# Shaping a nanobody against an ABM domain

The target was an ABM domain-containing protein from Halieaceae.

Target sequence: MIIVTGTIESSEESIEAIKGAIAELEQATRAEEGCIDYVFSVELSRPDCIRIAEKWASKEALMAHMGQPHMATFQQAIAEHPPKSLDLKFFEAEETSLG

Starting nanobody, numbered sequentially along the chain: QVQLVESGGGLVQAGGSLRLSCAVSGRTSSIIDTGWFRQAPGKEREFVAGIGGYFGYKYVADSAKGRFTISRDNAKNSVYLQMDSLKPEDTALYYCAAKTDLGDAKSTDPDAYDYWGQGTQVTVSS

Every structure and change in binding described here was computed, and none was measured.

## The CDR2 and CDR3 contacts

The first variant combined the binder substitutions Y54H and G103Q, which were expected to weaken the complex greatly. In CDR2, Y54 had hydrogen-bonded to the target's E54 while nestling among its L62, H65, M66, M71, L88 and F90. In CDR3, G103 had paired backbone to backbone with the target's F90. The variant could not be placed reliably, and either change might have been responsible.

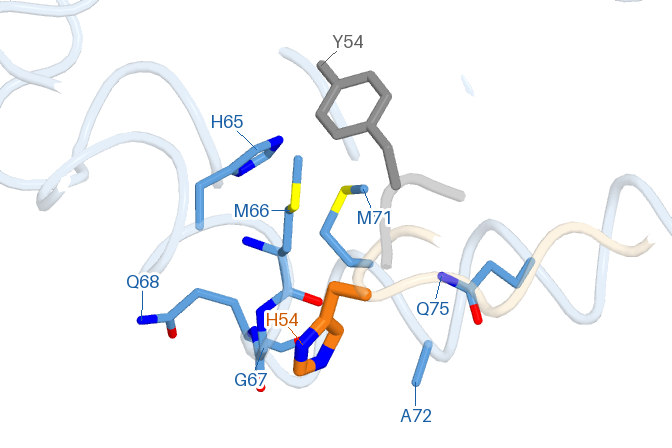
Y54H laid onto the earlier pose near target H65, M66 and M71, with the old side chain gray, the new one orange and target residues blue. Here and below, any dashes link polar atoms that lie close in one sampled model; the discussion ignores those that don't recur across predictions.

In a word, the prediction for G56S with L102Y was "worse". The binder's G56 had only grazed target Q75, while L102 had rested against target K59, F90 and E92. No dependable pose emerged, though both replacements were larger and may have crowded the interface.

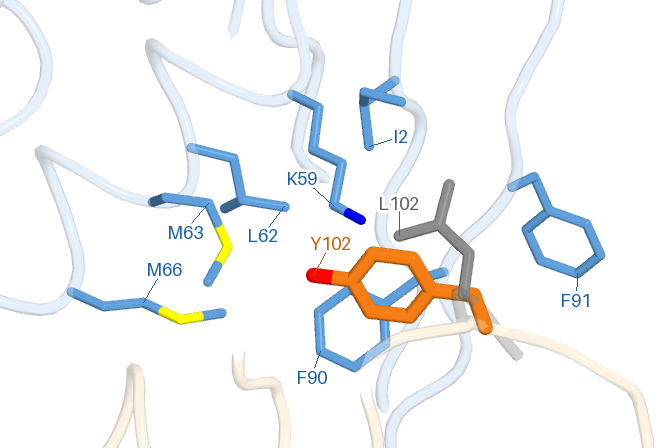
L102Y laid onto the earlier pose near target K59, M63 and F90.

According to the prediction, G56Q with G103W made the binder worse at holding the target. Its position was uncertain, leaving no new contacts to inspect. Glycine permits close approaches and unusual backbone angles, which the pairing of G103 with target F90 may have required.

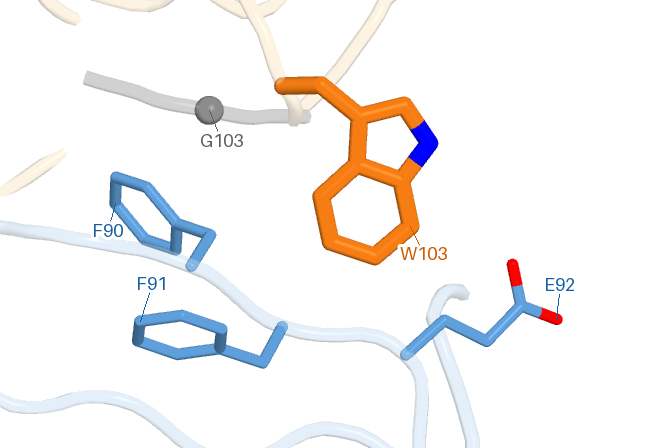
G103W beside target F90, F91 and E92.

Y57W with T100G was expected to leave the complex about as strong as before. Binder Y57 had leaned on target L86, and the larger tryptophan also reached I8, I78, P82 and P83. Position 100 lost its backbone hydrogen bond to target K59, and binder I31 replaced I32 against target M63. Gains and losses may have cancelled, and the starting sequence remained the working design.

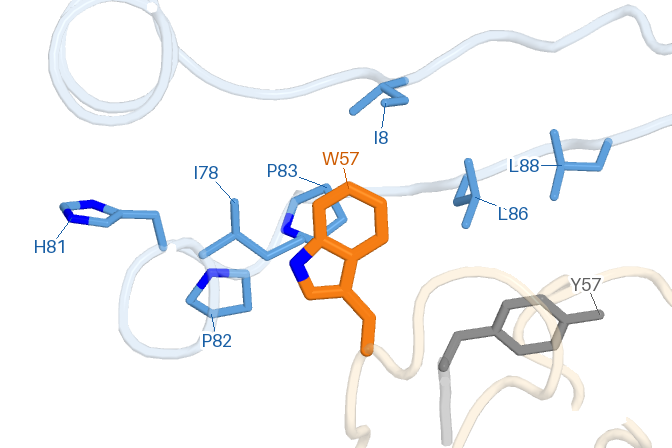
Y57W among target I8, I78, P82, P83 and L86.

The computed verdict on Y54L with G56D was "much worse", and the pose was unresolved. Leucine could not reproduce the tyrosine's hydrogen bond to target E54, while aspartate put a charge where a glycine had skimmed target Q75. Either could have been costly.

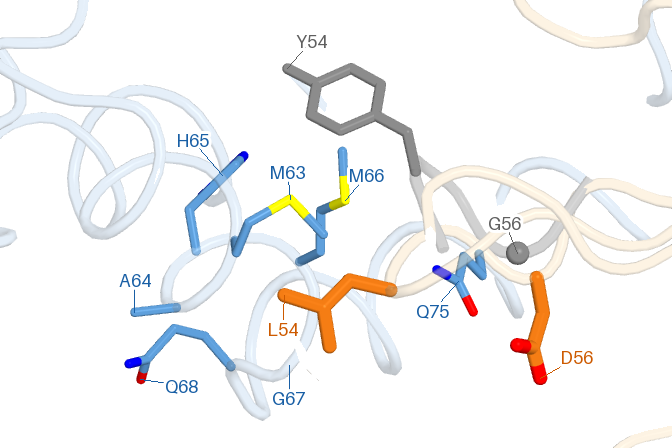
Y54L and G56D laid onto the earlier pose near target H65, M66 and Q75.

The prediction had G53W with G103Y holding the target less well. Binder G53 had lightly brushed target M66 and Q75, and G103 had bonded to the backbone of target F90. With two glycines turned aromatic and no trustworthy pose, the effects could not be separated.

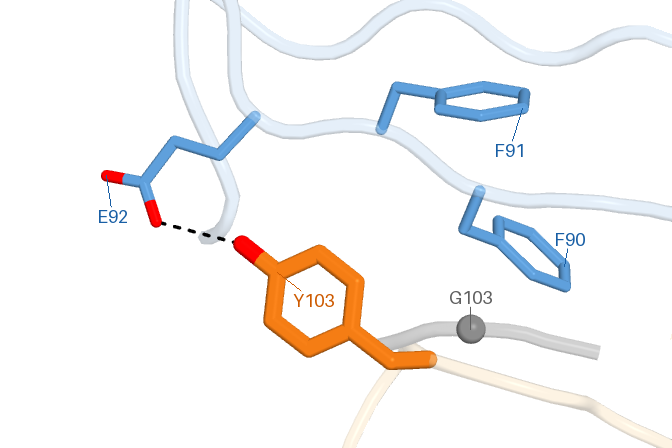
G103Y beside target F90, F91 and E92.

## CDR1 and the CDR3 strand

S29D with K106F was expected to strengthen the complex. In CDR1, position 29 made only glancing contact with target M63 before and after. In CDR3, K106 had hydrogen-bonded to the backbone of target L86, whereas phenylalanine lay against L86 and L88. Covering those leucines with a nonpolar ring plausibly helped, although neither substitution was tested alone and binder F55 lost contact with target I52 and L88. This variant became the working design.

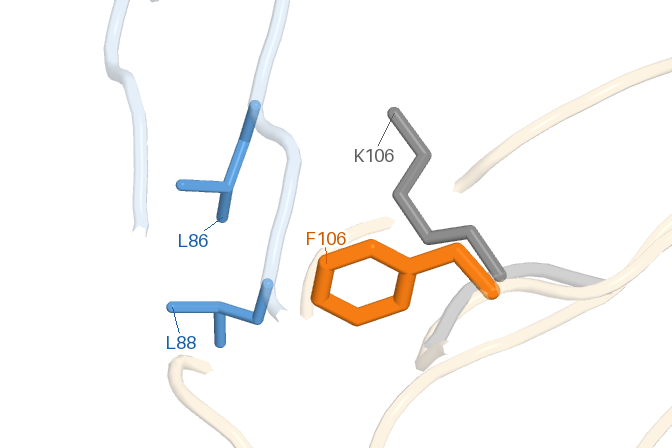
K106F against target L86 and L88.

For D29A with L102Q, the one-word forecast was "worse". Position 29 stayed at the fringe, but the polar glutamine left the leucine's site on target K59 and F90 for K89. The binder shifted, and its Y54 lost a hydrogen bond that it made to target H65 in the working design. The leucine's nonpolar contact may have helped keep the loops seated.

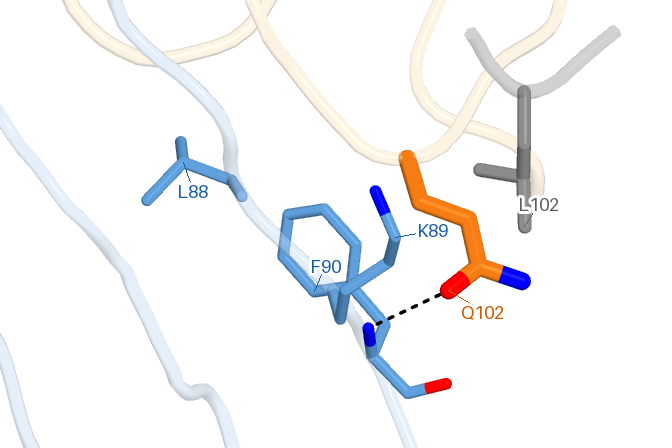
L102Q near target L88, K89 and F90, with the old binder laid onto the new pose.

By the prediction, G103N with F106L left the binder far worse at holding the target. No reliable arrangement was found. The pair altered both the glycine bonded to target F90 and the ring covering target L86 and L88, so it may have disturbed CDR3 at both ends of that strand segment.

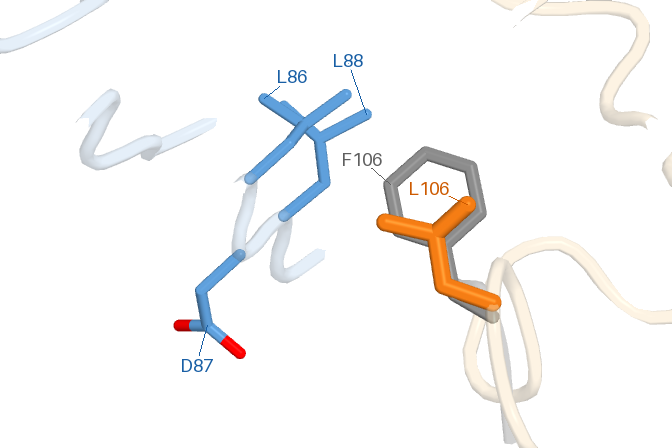
F106L beside target L86, D87 and L88.

G56H with G103W was expected to weaken the complex sharply, again without a credible pose. Rings replaced the glycines next to target Q75 and F90. The predicted loss was larger than when G56Q accompanied G103W, though that comparison involved an earlier working design.

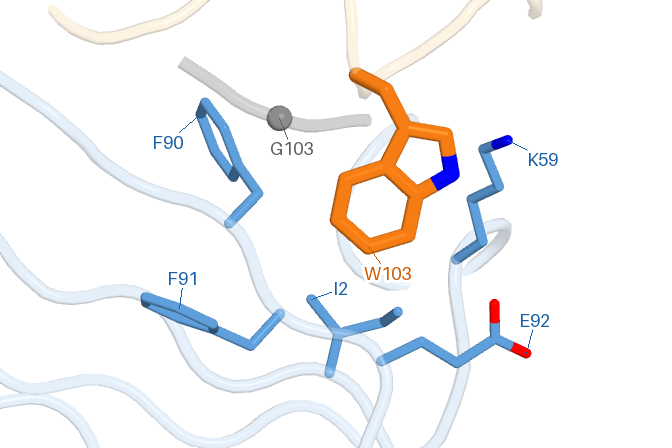
G103W near target K59, F90, F91 and E92.

## The pocket around binder position 54

I would sum up the prediction for I32V with Y54V as "far worse". Binder I32 had touched target M63 and F90, and Y54 had hydrogen-bonded to target E54 and H65. The new contacts were uncertain, but valine is probably too short to fill the tyrosine's pocket and has no hydroxyl.

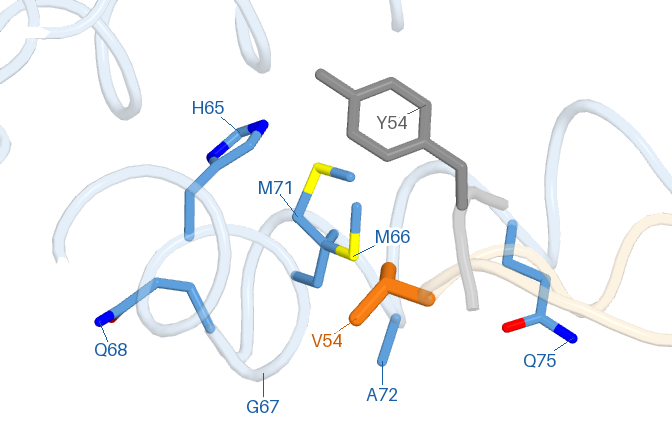
Y54V laid onto the earlier pose near target H65, M66 and M71.

According to the prediction, Y54H with A105F made the binder much poorer at holding the target, and it could not be positioned with confidence. Binder A105 had paired with the backbone of target L88 and tucked its methyl against L88 and F90, where a ring might not fit. Y54H had now appeared in two large predicted losses, hinting that histidine lacked the tyrosine's reach.

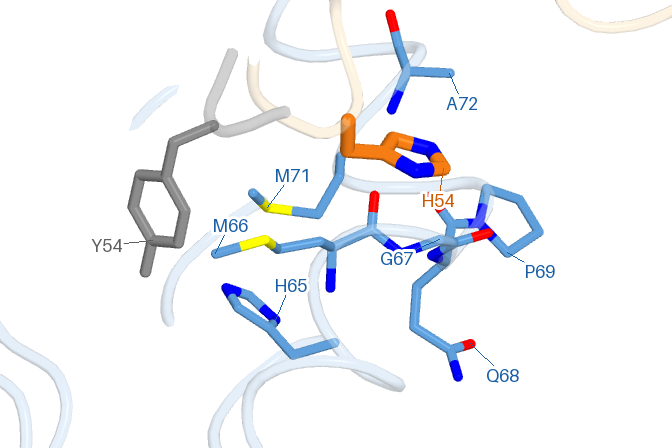
Y54H laid onto the earlier pose near target H65, M66 and M71.

Y54W with F55V was expected to give a far weaker complex, with no settled pose. Binder F55 had sat against target F40, M71 and F74, a hydrophobic cluster that valine would struggle to cover. Tryptophan kept position 54 aromatic but changed its shape and removed the hydroxyl that could bond to target E54 and H65.

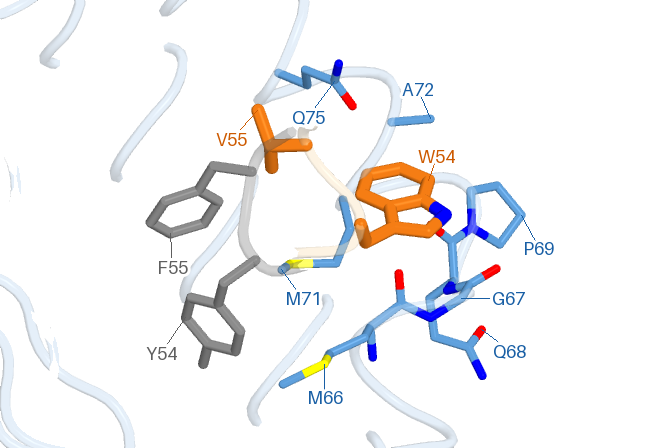
Y54W and F55V laid onto the earlier pose near target M66, M71 and Q75.

## The loops along the target's strand and helices

The predicted result of A105M with F106Y, in a word, was "worse". Tyrosine kept the phenylalanine's contacts with target L86 and L88. Methionine still touched target F90 but lost the alanine's backbone bond to L88, and the bond from binder G103 to target F90 vanished too. The longer side chain may have pried the paired backbones apart.

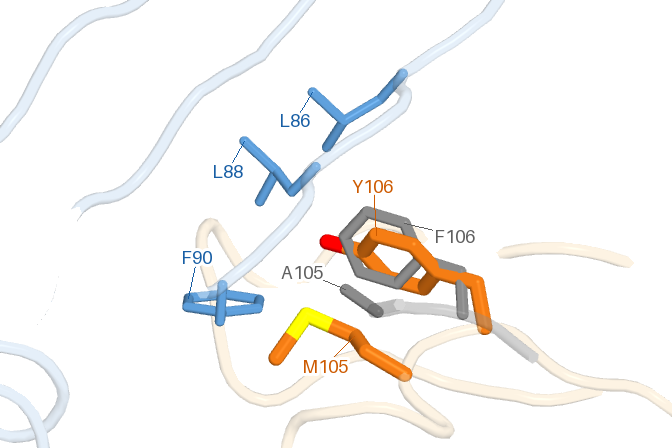
A105M and F106Y along target L86, L88 and F90.

The prediction made I31F with Y57V worse at holding the target. Binder I31 had scarcely reached target M63, whereas phenylalanine met L62, M63, M66 and F90. Valine traded the tyrosine's contact and backbone hydrogen bond with target L86 for contacts with I78 and P83. The pose moved, breaking the bonds from binder Y54 to target H65 and binder T100 to target K59, which perhaps outweighed the added hydrophobic contact.

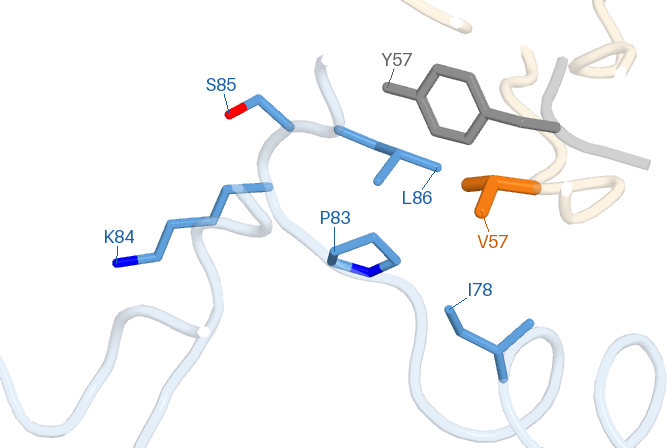
Y57V near target I78, P83 and L86.

L102E with G103H was expected to weaken the complex severely, and its geometry was uncertain. Glutamate put a charge where leucine had lain on target K59 and F90, and any attraction to the lysine was evidently not enough. Histidine replaced the glycine paired with target F90.

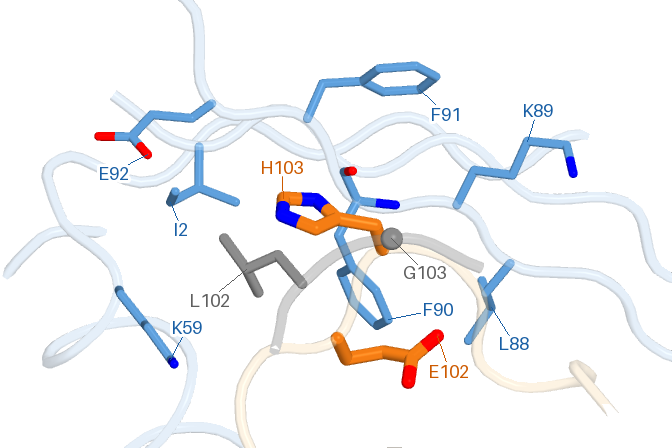
L102E and G103H laid onto the earlier pose near target K59, K89 and F90.

One word covered the prediction for Y57F with F106Y: "worse". Position 57 still touched target L86 and added P83 and S85, but lost its hydrogen bond to the L86 backbone. Position 106 kept its contacts while gaining a hydroxyl near target leucines. Either the missing hydroxyl or the added one could explain the result.

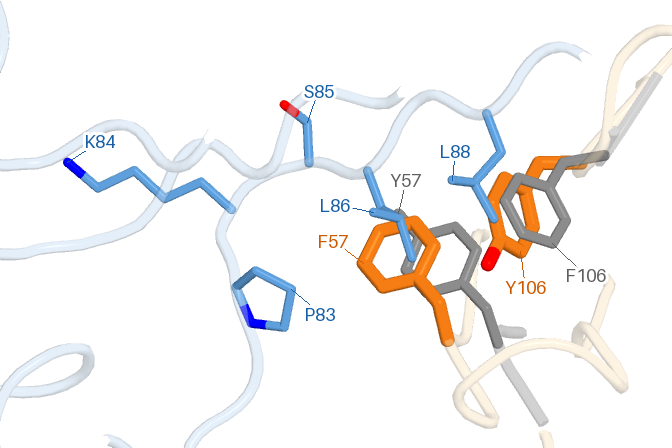
Y57F and F106Y near target P83, S85, L86 and L88.

According to the prediction, D29Y with Y57M loosened the binder's hold. Position 29 still only brushed target M63. Methionine touched target P83 and L86 but could not keep the tyrosine's hydrogen bond. The bonds to target H65 and K59 also disappeared, suggesting effects beyond the substituted sites.

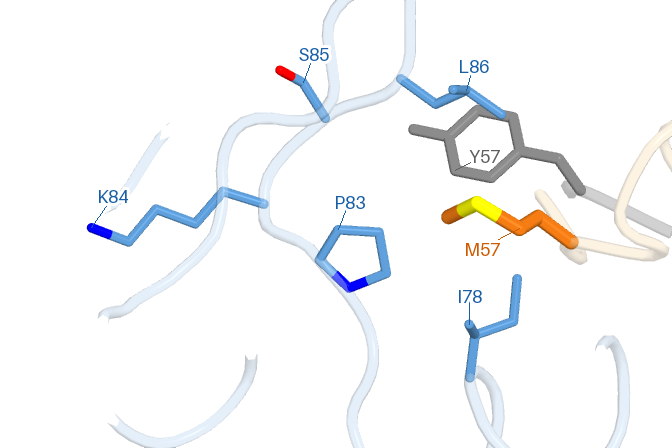
Y57M near target I78, P83 and L86.

D33A with G53W was expected to strengthen the complex. Binder position 33 had no stable target contact in either form. G53 had grazed target M66, whereas W53 and its neighbour Y54 now made backbone hydrogen bonds with target Q75. Binder Y54 also gained contact with target F90, and F55 with target I52, while F106 left the target's leucines and T100 lost its bond to target K59. The pair may have reseated CDR2, though neither substitution could be credited alone. Both were kept, and the earlier predicted loss with G53W might have owed more to G103Y.

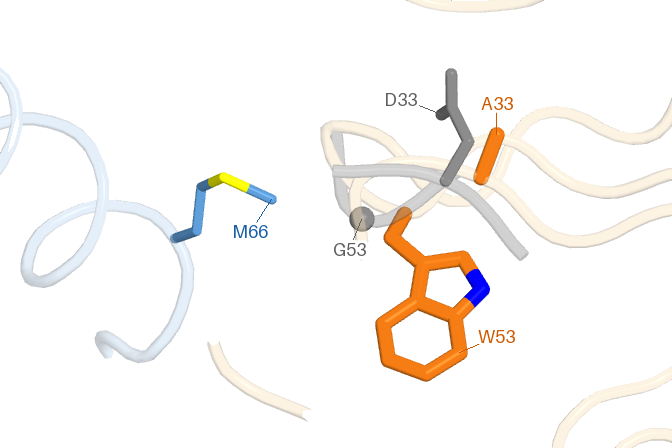
G53W and D33A, with target M66.

## What the target wants from a binder

That last variant was the best overall, carrying S29D, D33A, G53W and K106F. It was predicted to bind far better than the starting nanobody, with moderate confidence in the modelled interface.

Final sequence: QVQLVESGGGLVQAGGSLRLSCAVSGRTDSIIATGWFRQAPGKEREFVAGIGWYFGYKYVADSAKGRFTISRDNAKNSVYLQMDSLKPEDTALYYCAAKTDLGDAFSTDPDAYDYWGQGTQVTVSS

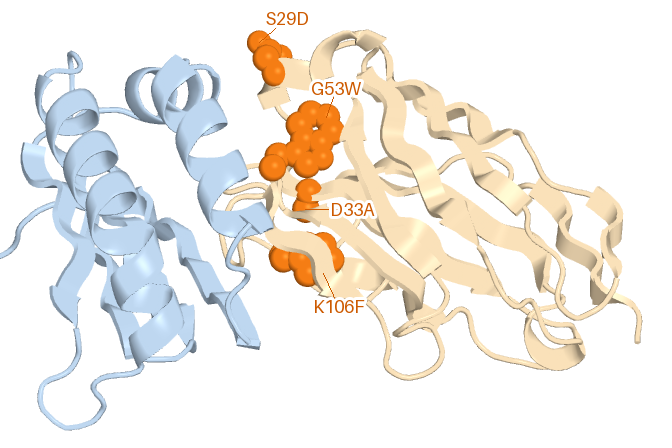
The final complex, with the target pale blue, the binder pale orange and side chains that differ from the start shown as orange spheres.

The predictions favored an aromatic anchor in CDR2. Binder Y54 filled a largely hydrophobic pocket while hydrogen-bonding to target E54 and H65, and F55 covered the patch around target F40, I52 and F74. Tyrosine also suited binder position 57, combining contact along target P83 to L86 with hydrogen bonds to the target's backbone. Tryptophan appeared tolerable there.

In CDR3, they favored small residues at binder G103 and A105, whose backbones paired with target F90 and L88. Beside them, nonpolar L102 lay on target K59 and F90, and acidic D104 formed a salt bridge with target K89, despite sitting near the like-charged D87. The pairs S29D with K106F and D33A with G53W were both favored, although F106 no longer rested on the target's leucines in the final model.

The predictions argued against replacing binder Y54, G56, L102 or G103, enlarging A105, or putting a purely nonpolar side chain at 57. Since substitutions always came in pairs, these are patterns across variants and remain uncertain for any single residue. Extra hydrophobic contact did not appear to pay when it came at the expense of the hydrogen bonds from Y54 or the CDR3 backbone pairing.